# Editing a minibinder against a Minwuia thioesterase

This site on a thioesterase from Minwuia asks a binder to satisfy the backbone hydrogen bonds of an exposed strand edge while accommodating the hydrophobic patches and charged side chains around it.

Target sequence: MVRAEQCDHFGHMNVQFYDAALSDAFLHMLSLIGLGPAVVKQRRLGLAAVSMELKFRRELRPGDLYMVETGFLEVTERQVHTAHRMTRLTDGVLALNAHSLGFPFDLEARKRTIMPDDILAAARTFVAPKEAFGL

Starting minibinder, 85 residues: ESLLKEKTFPIEVDGETIYVEIIVEKEEEEDGTVYDLTVSFFDEDGGLPPFPDPPSIKLLDSSPGEITKVTVEINGQEFELDLDN

Modelled complex:
């Protein structure tokens, strides 16, 4: 599970800010499993997200500290099921959780492909049960 | 759990038709109201869009219970999708 901690010092948390926070955490996790931007370009391999579900549970207020935890519910050579948990740190309240479905994608052939064994093995170290994300 | 909005948008991008399905639901839980937003992308066969870049979404500045528009990016192009028409 990958953690990212952020604080909104100058604004309110609306749906746009939730989306940005999740994207940052996901990009961080991609780098850790060997799918950082340089590898995407070199191996011409990406993850194509085709659906997502966001559950907005509690509003974050200006000045609230929050943490995003990101990982996988399931990873196979043909698909990934990513999950996120956003926690308000002042009281531990679950502000948002989310999950998305994606596929390894050959960027040159524009088709689904098979996840390379090295990336698959690294990704499997971030698999956790749905309860870890409040799902 | 009640359905608040459900709409599927056919979008023309570089000669391809891509469907974006957006569902907004409301669920009452012990600790309050939960709003559930689901977004899906698929081509005419129900498969992956045929573009080299994966599609993405960008939510507009709104509260979760008042989502009226979603911006999506498909093949480097942005489209604003209006859930209320």
């Amino acid at each position: 599970m990958v953690r990212a901690e952020q604080c909104d010092h100058f604004g309110h948390m609306n749906v746009q800010f939730y989306d940005a926070a999740l994207s940052d955490a996901f990009l961080h996790m991609l780098s850790l499993i060997g799918l950082g931007p340089a590898v995407v370009k070199q191996r011409r391999l990406g993850l194509a997200a085709v659906s997502m579900e966001l559950k907005f549970r509690r509003e974050l207020r200006p000045g609230d500290l929050y943490m995003v935890e990101t990982g996988f519910l399931e990873v196979t050579e043909r698909q990934v099921h990513t999950a996120h948990r956003m926690t308000r740190l002042t009281d531990g309240v679950l502000a948002l959780n989310a999950h998305s479905l994606g596929f390894p994608f050959d960027l040159e052939a524009r088709k689904r492909t098979i996840m390379p064994d090295d990336i698959l093995a690294a990704a499997r170290t971030f698999v956790a049960p749905k309860e870890a994300f409040g799902l | 759990e009640s359905l608040l909005k459900e709409k599927t948008f056919p979008i023309e991008v570089d000669g391809e038709t891509i469907y974006v399905e957006i569902i907004v639901e409301k669920e009452e839980e012990e600790d309050g109201t939960v709003y559930d937003l689901t977004v899906s992308f698929f081509d005419e066969d129900g498969g992956l869009p045929p573009f080299p870049d994966p599609p993405s979404i960008k939510l507009l500045d709104s509260s979760p219970g008042e989502i009226t528009k979603v911006t999506v990016e498909i093949n480097g192009q942005e489209f604003e999708l209006d859930l209320d028409n």

At the start, binder Tyr35, Leu37, Val39 and Phe41 pair backbone to backbone with target Phe56, Leu54, Met52 and Val50, while binder loops reach the neighbouring surfaces. All structures and outcomes here are computed rather than measured, so real binding may differ.

## Step 1: Pro49Ser/Pro50Gln/Lys58Arg

Pro49Ser/Pro50Gln/Lys58Arg leaves predicted binding about the same. Binder position 50 loses its backbone hydrogen bond to target Arg110, and Ser49 and Arg58 offer little contact. A new salt bridge from binder Glu27 to target Lys55 may compensate. The starting design stays.

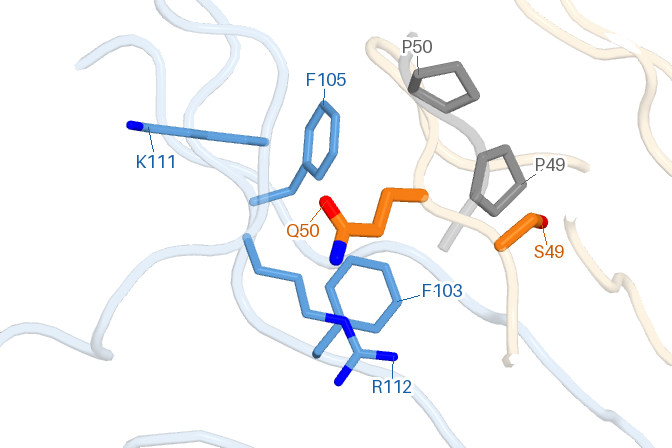
Pro50Gln and Pro49Ser near target Phe103, Phe105, Lys111 and Arg112, with old side chains gray, new ones orange and target residues blue. Each close-up shows one of several predicted models, with close polar atoms joined by dashes; some don't hold up in repeat predictions, and the text doesn't count them.

## Step 2: Asp36Gly/Val39Ile/Leu60Ile

Asp36Gly/Val39Ile/Leu60Ile ranks level with the start and is dropped. Glycine removes both a salt bridge to target Lys55 and a like charge beside target Glu53, effects that may cancel. Binder Ile39 preserves the strand pairing, and position 60 is peripheral.

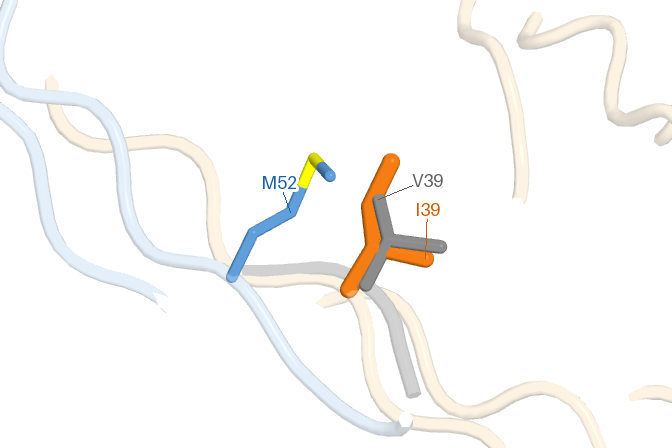
Val39Ile beside target Met52.

## Step 3: Ile57Val

Ile57Val makes no appreciable difference to predicted binding and is not kept. From the binder's fourth strand, either side chain rests against target Met52, so the extra carbon seems dispensable.

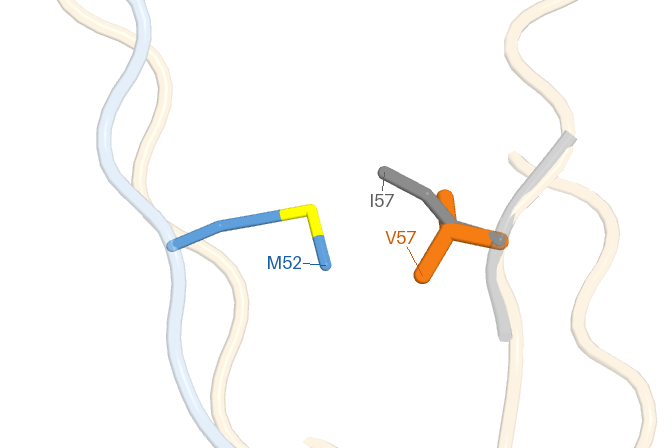
Ile57Val beside target Met52.

## Step 4: Phe41Lys/Leu48Ala/Ile57Met

With Phe41Lys/Leu48Ala/Ile57Met, the ranking holds steady and the start remains. Binder Lys41 keeps the backbone bond to target Val50 but loses the packing, and Ala48 retains only target Phe103. Binder Met57 reaches target Leu54 as well as Met52, possibly offsetting these losses.

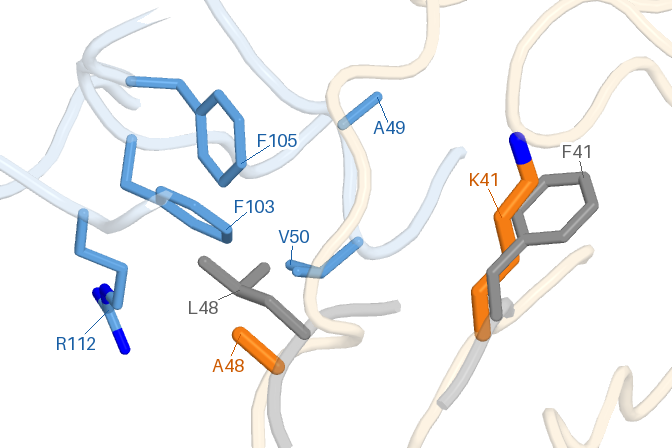
Leu48Ala and Phe41Lys with target Ala49, Val50, Phe103, Phe105 and Arg112.

## Step 5: Pro52Thr

Pro52Thr is predicted to boost binding and gives the best design so far. Where proline leaned against target Arg110, threonine hydrogen-bonds to it through the backbone. In the same binder loop, Asp53 gains a salt bridge to that arginine, while Phe51 and Pro54 settle against target Phe103 and Phe105, respectively. Removing the proline ring probably lets the loop fit more closely.

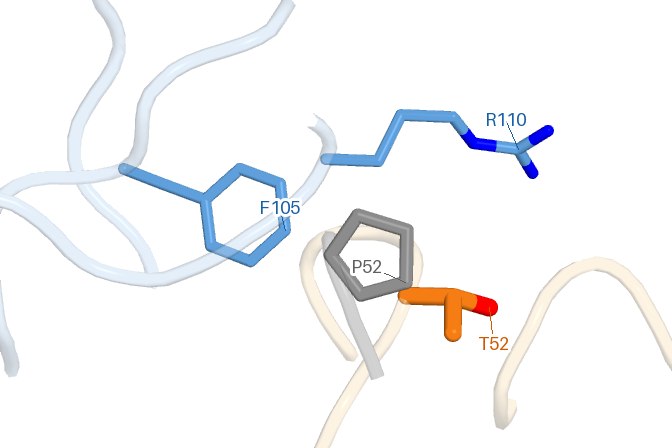
Pro52Thr near target Phe105 and Arg110.

## Step 6: Glu29Ile

Glu29Ile ranks alongside the Pro52Thr design and is set aside. The salt bridge to target Arg57 disappears, as does binder Asp31's backbone bond to target Arg58, suggesting that neither contributes much.

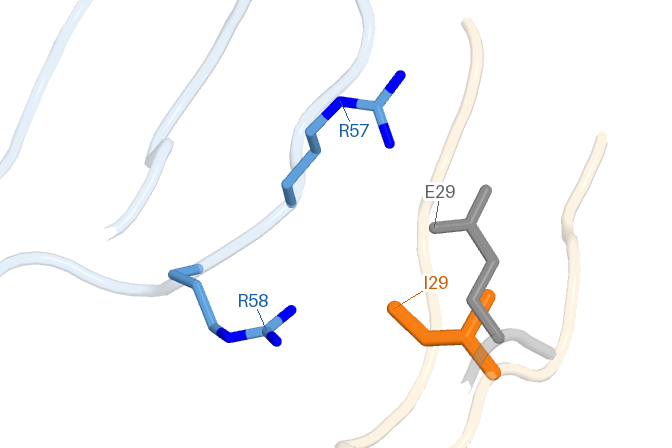
Glu29Ile near target Arg57 and Arg58.

## Step 7: Asp31Glu/Leu48Tyr/Ser62Ala

Predicted binding is essentially unchanged by Asp31Glu/Leu48Tyr/Ser62Ala, which is not adopted. Binder Tyr48 keeps leucine's packing and adds a hydrogen bond to target Gln79. Binder Glu31 still pairs with target Arg58, and Ala62 preserves the backbone bond to target Val15.

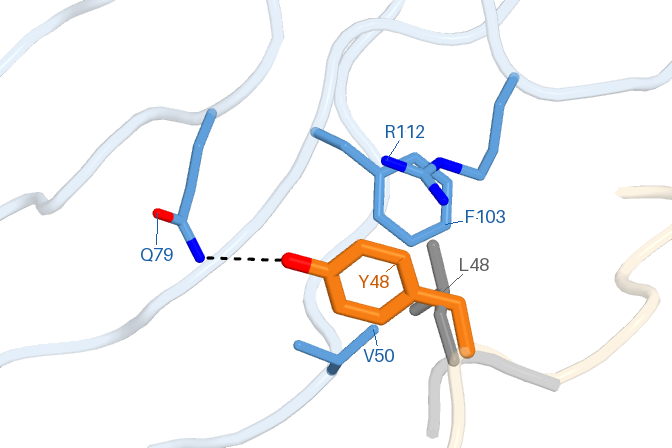
Leu48Tyr among target Val50, Gln79, Phe103 and Arg112.

## Step 8: Leu48Ile/Pro54His/Leu59Phe

The Leu48Ile/Pro54His/Leu59Phe variant is expected to be a weaker binder and is discarded. Binder Pro54 lay against target Ala48, Phe105 and Leu107, whereas the more polar histidine meets target Gly46 and Leu47. Binder Thr52 and Asp53 lose their bonds to target Arg110. The other two edited positions keep their partners, so histidine is the likeliest cause, though it is not isolated.

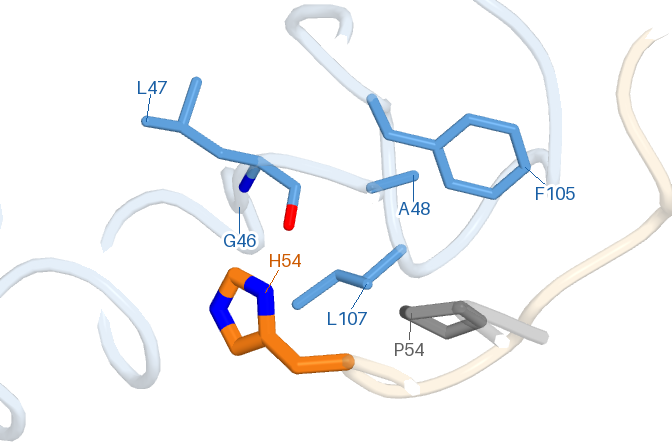
Pro54His with target Gly46, Leu47, Ala48, Phe105 and Leu107.

## Step 9: Ser63Ile

Ser63Ile has no clear effect on the ranking and is left out. This binder loop position only grazes target Val15 with either residue, leaving isoleucine little to bury.

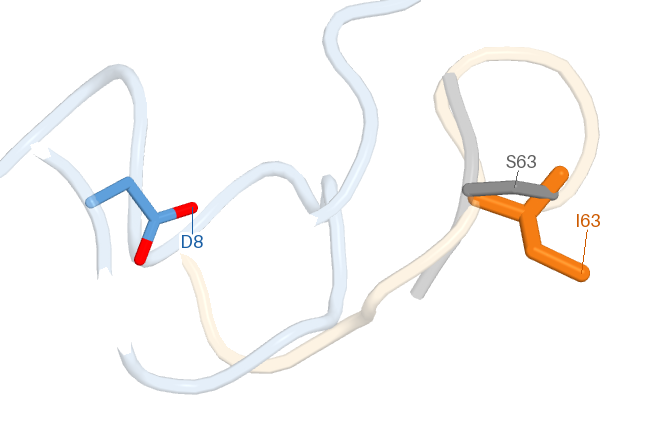
Ser63Ile near target Asp8.

## Step 10: Leu59Phe

Leu59Phe alone is predicted to bind about equally well and is not retained. The ring keeps target Val15 and Asp19 as partners and adds Gln16. This tolerance suggests that phenylalanine did not by itself cause the decline in step 8.

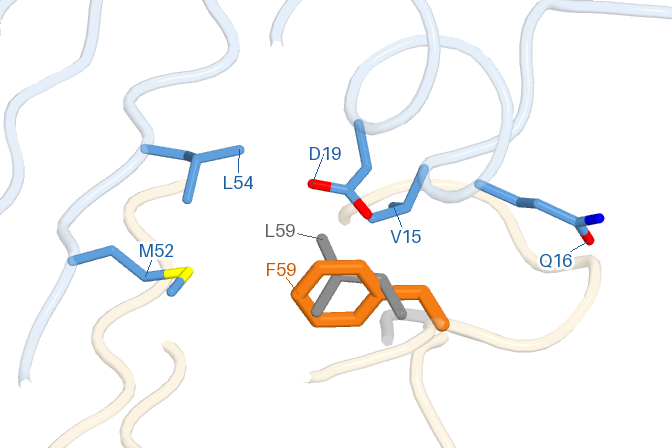
Leu59Phe among target Val15, Gln16, Asp19, Met52 and Leu54.

## Step 11: Asp36Glu/Pro54Ala/Pro64Gln

Asp36Glu/Pro54Ala/Pro64Gln is predicted to diminish binding and is rejected. Binder Glu36 loses the salt bridge to target Lys55 yet stays near the target's negative Glu53. Binder Ala54 gives up proline's hydrophobic contacts, and Gln64 leaves target Val15 and Phe56. Both polar links to target Arg110 also vanish, so several causes are plausible.

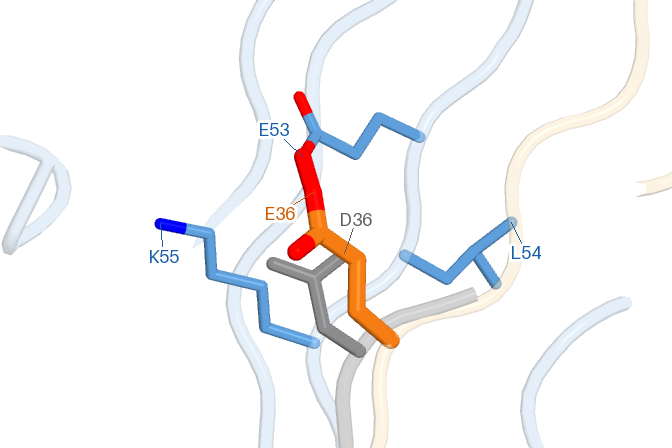
Asp36Glu opposite target Glu53, Leu54 and Lys55.

## Step 12: Glu29Val

Glu29Val ties with the best design so far and is not kept. Valine makes no lasting target contact, again implying that the salt bridge to target Arg57 is expendable.

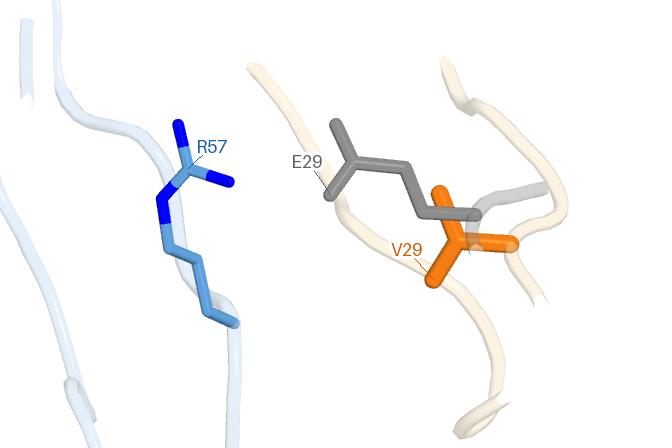
Glu29Val near target Arg57.

## Step 13: Glu29Tyr/Asp53Trp/Asp61Thr

Predicted binding is weaker with Glu29Tyr/Asp53Trp/Asp61Thr, and the edits are dropped. Binder Trp53 cannot form a salt bridge with target Arg110, and Thr52's bond goes too. Binder Thr61 trades a hydrogen bond to target Asn14 for contact with Val15, while binder Tyr29 disengages. Since position 29 tolerates other replacements, suspicion falls mainly on tryptophan, without excluding Thr61.

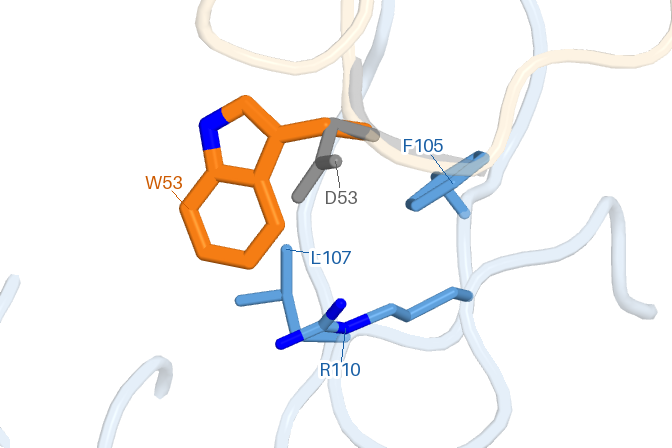
Asp53Trp near target Phe105, Leu107 and Arg110.

## Step 14: Asp36Ile

Asp36Ile ranks about the same and is not adopted. Isoleucine, well suited to strands, lies across target Glu53 and Lys55. Relief from charge repulsion may balance the lost salt bridge.

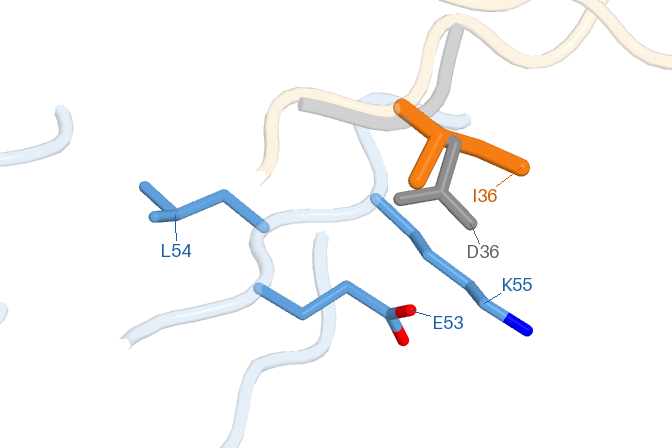
Asp36Ile opposite target Glu53, Leu54 and Lys55.

## Step 15: Phe41Asn/Pro55Val/Leu59Met

Phe41Asn/Pro55Val/Leu59Met ranks worse and is discarded. Binder Asn41 adds a hydrogen bond to target Ala49's backbone, but binder Met59 loses target Asp19. Binder Phe51 also leaves target Phe103, and Thr52 loses its bond to target Arg110. The replaced Pro55 made little contact, so any role it has may lie in shaping the loop.

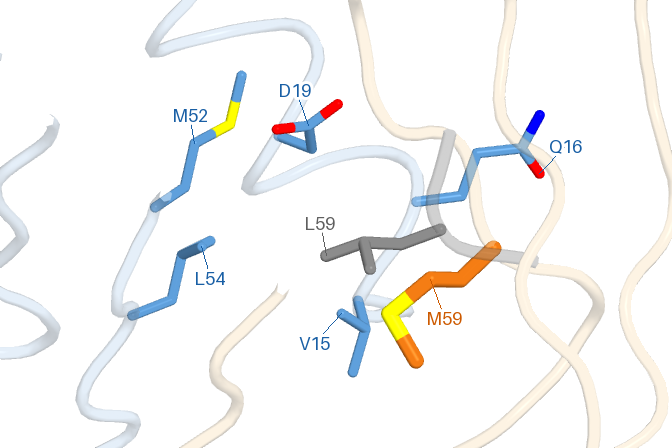
Leu59Met among target Val15, Gln16, Asp19, Met52 and Leu54.

## Step 16: Asp36Thr/Leu48Pro/Lys58Arg

Asp36Thr/Leu48Pro/Lys58Arg brings no net change in predicted binding and is set aside. Binder Thr36 hydrogen-bonds to target Lys55 without repelling Glu53. Binder Pro48 loses target Val50 and Phe103, and binder Arg58 remains marginal. A gain and a loss could be masking each other.

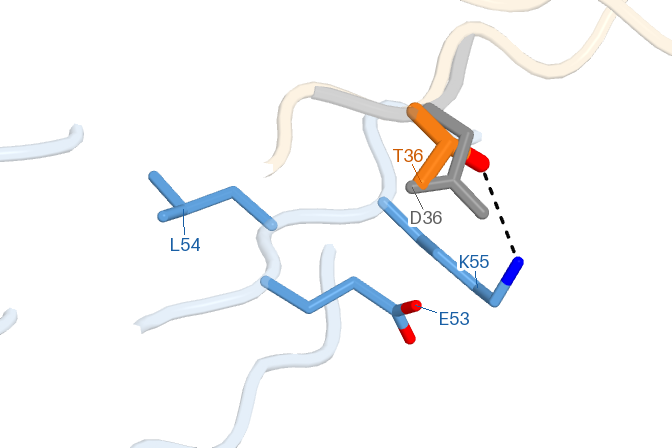
Asp36Thr opposite target Glu53, Leu54 and Lys55.

## Step 17: Thr33Ser/Pro49Val/Pro55Arg

Thr33Ser/Pro49Val/Pro55Arg is predicted to bind more weakly and is rejected. These positions hardly meet the target, so their own contacts do not explain it. As in step 15, binder Phe51 loses target Phe103 and Thr52 loses its bond to target Arg110, consistent with a less well organised loop.

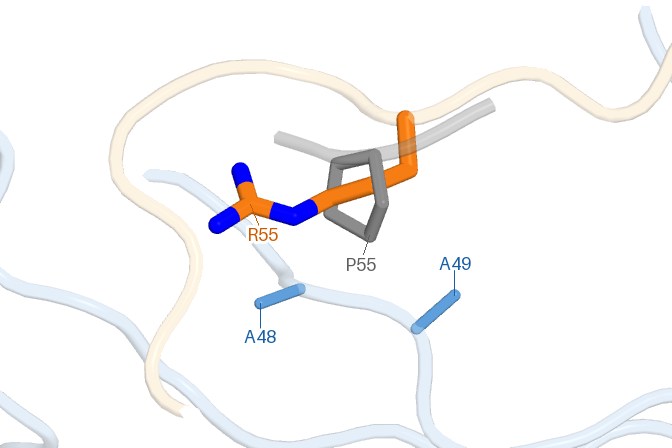
Pro55Arg near target Ala48 and Ala49.

## Step 18: Asp36Thr/Ile57Val/Asp61Lys

Asp36Thr/Ile57Val/Asp61Lys is predicted to bind more tightly, and all three edits join Pro52Thr in the best design so far. Binder Thr36 again hydrogen-bonds to target Lys55, Val57 keeps target Met52, and Lys61 rests against target Asn14 in place of a hydrogen bond. Binder Val39, Thr52 and Pro55 also gain packing. Removing two negative charges may suit a surface bearing target Glu53 and Asp19, but no single edit can be credited.

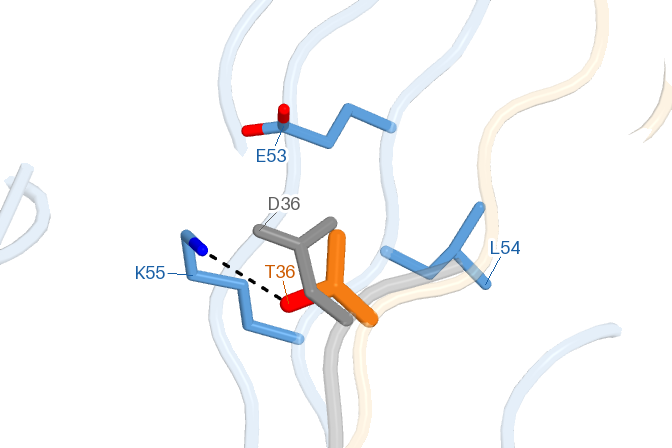
Asp36Thr with target Glu53, Leu54 and Lys55.

## Step 19: Tyr35Pro/Phe51Met/Asp53Gly

Predicted binding is far weaker with Tyr35Pro/Phe51Met/Asp53Gly, which is discarded. Binder Met51 loses the aromatic contact with target Phe103, and Gly53 loses the salt bridge to target Arg110. Binder Pro35 still pairs with target Phe56, but proline may strain the strand, and neighbouring Thr36 loses its hydrogen bond. These contributions cannot be separated.

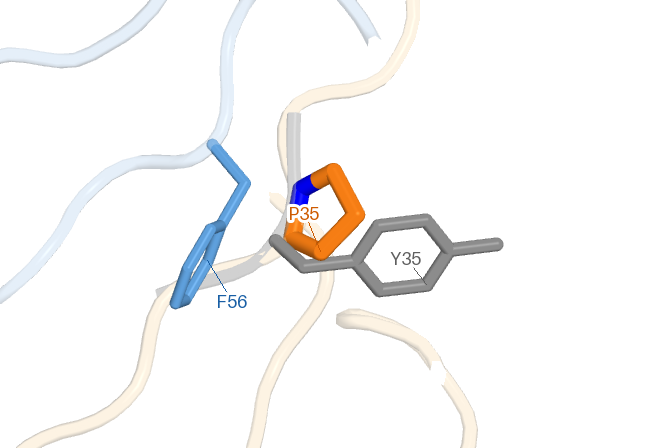
Tyr35Pro beside target Phe56.

## The final design and what the target wants

The overall best design carries Asp36Thr/Pro52Thr/Ile57Val/Asp61Lys and is expected to be a far stronger binder than the start, with a confidently predicted interface.

Final sequence: ESLLKEKTFPIEVDGETIYVEIIVEKEEEEDGTVYTLTVSFFDEDGGLPPFTDPPSVKLLKSSPGEITKVTVEINGQEFELDLDN

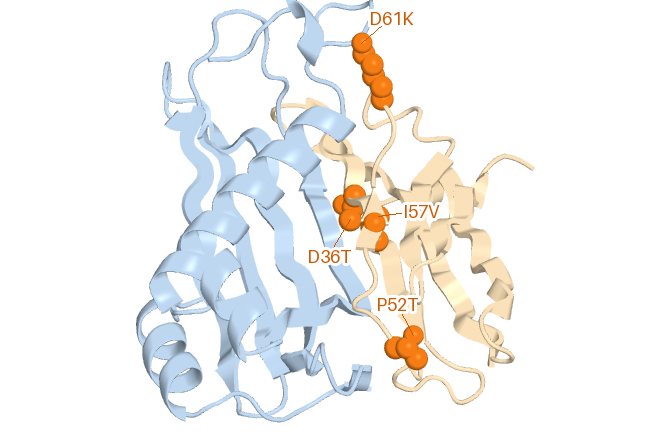
The final complex, with the target pale blue, the binder pale orange and side chains that differ from the start as orange spheres.

The predictions favor a binder whose positions 35, 37, 39 and 41 pair with the target strand from Val50 to Phe56. Binder position 36 faces opposite charges and accepts neutral threonine or isoleucine, though neither is shown to help alone. Hydrophobic side chains at binder positions 57, 59 and 64 cover target Met52, Val15 and Phe56, with lysine accommodated at binder position 61.

The clearest preference lies in the binder loop facing target Phe103, Phe105 and Arg110: an aromatic ring at 51, threonine rather than proline at 52, a carboxylate at 53 and prolines at 54 and 55. Every variant that ranks worse alters position 53, 54 or 55 and loses a polar link to target Arg110, although always alongside other edits. The predictions therefore favor leaving this loop intact and being wary of proline in the paired strand. They show little reward for larger rings at binder positions 48 and 59, or for hydrophobic residues at the peripheral positions 29 and 63.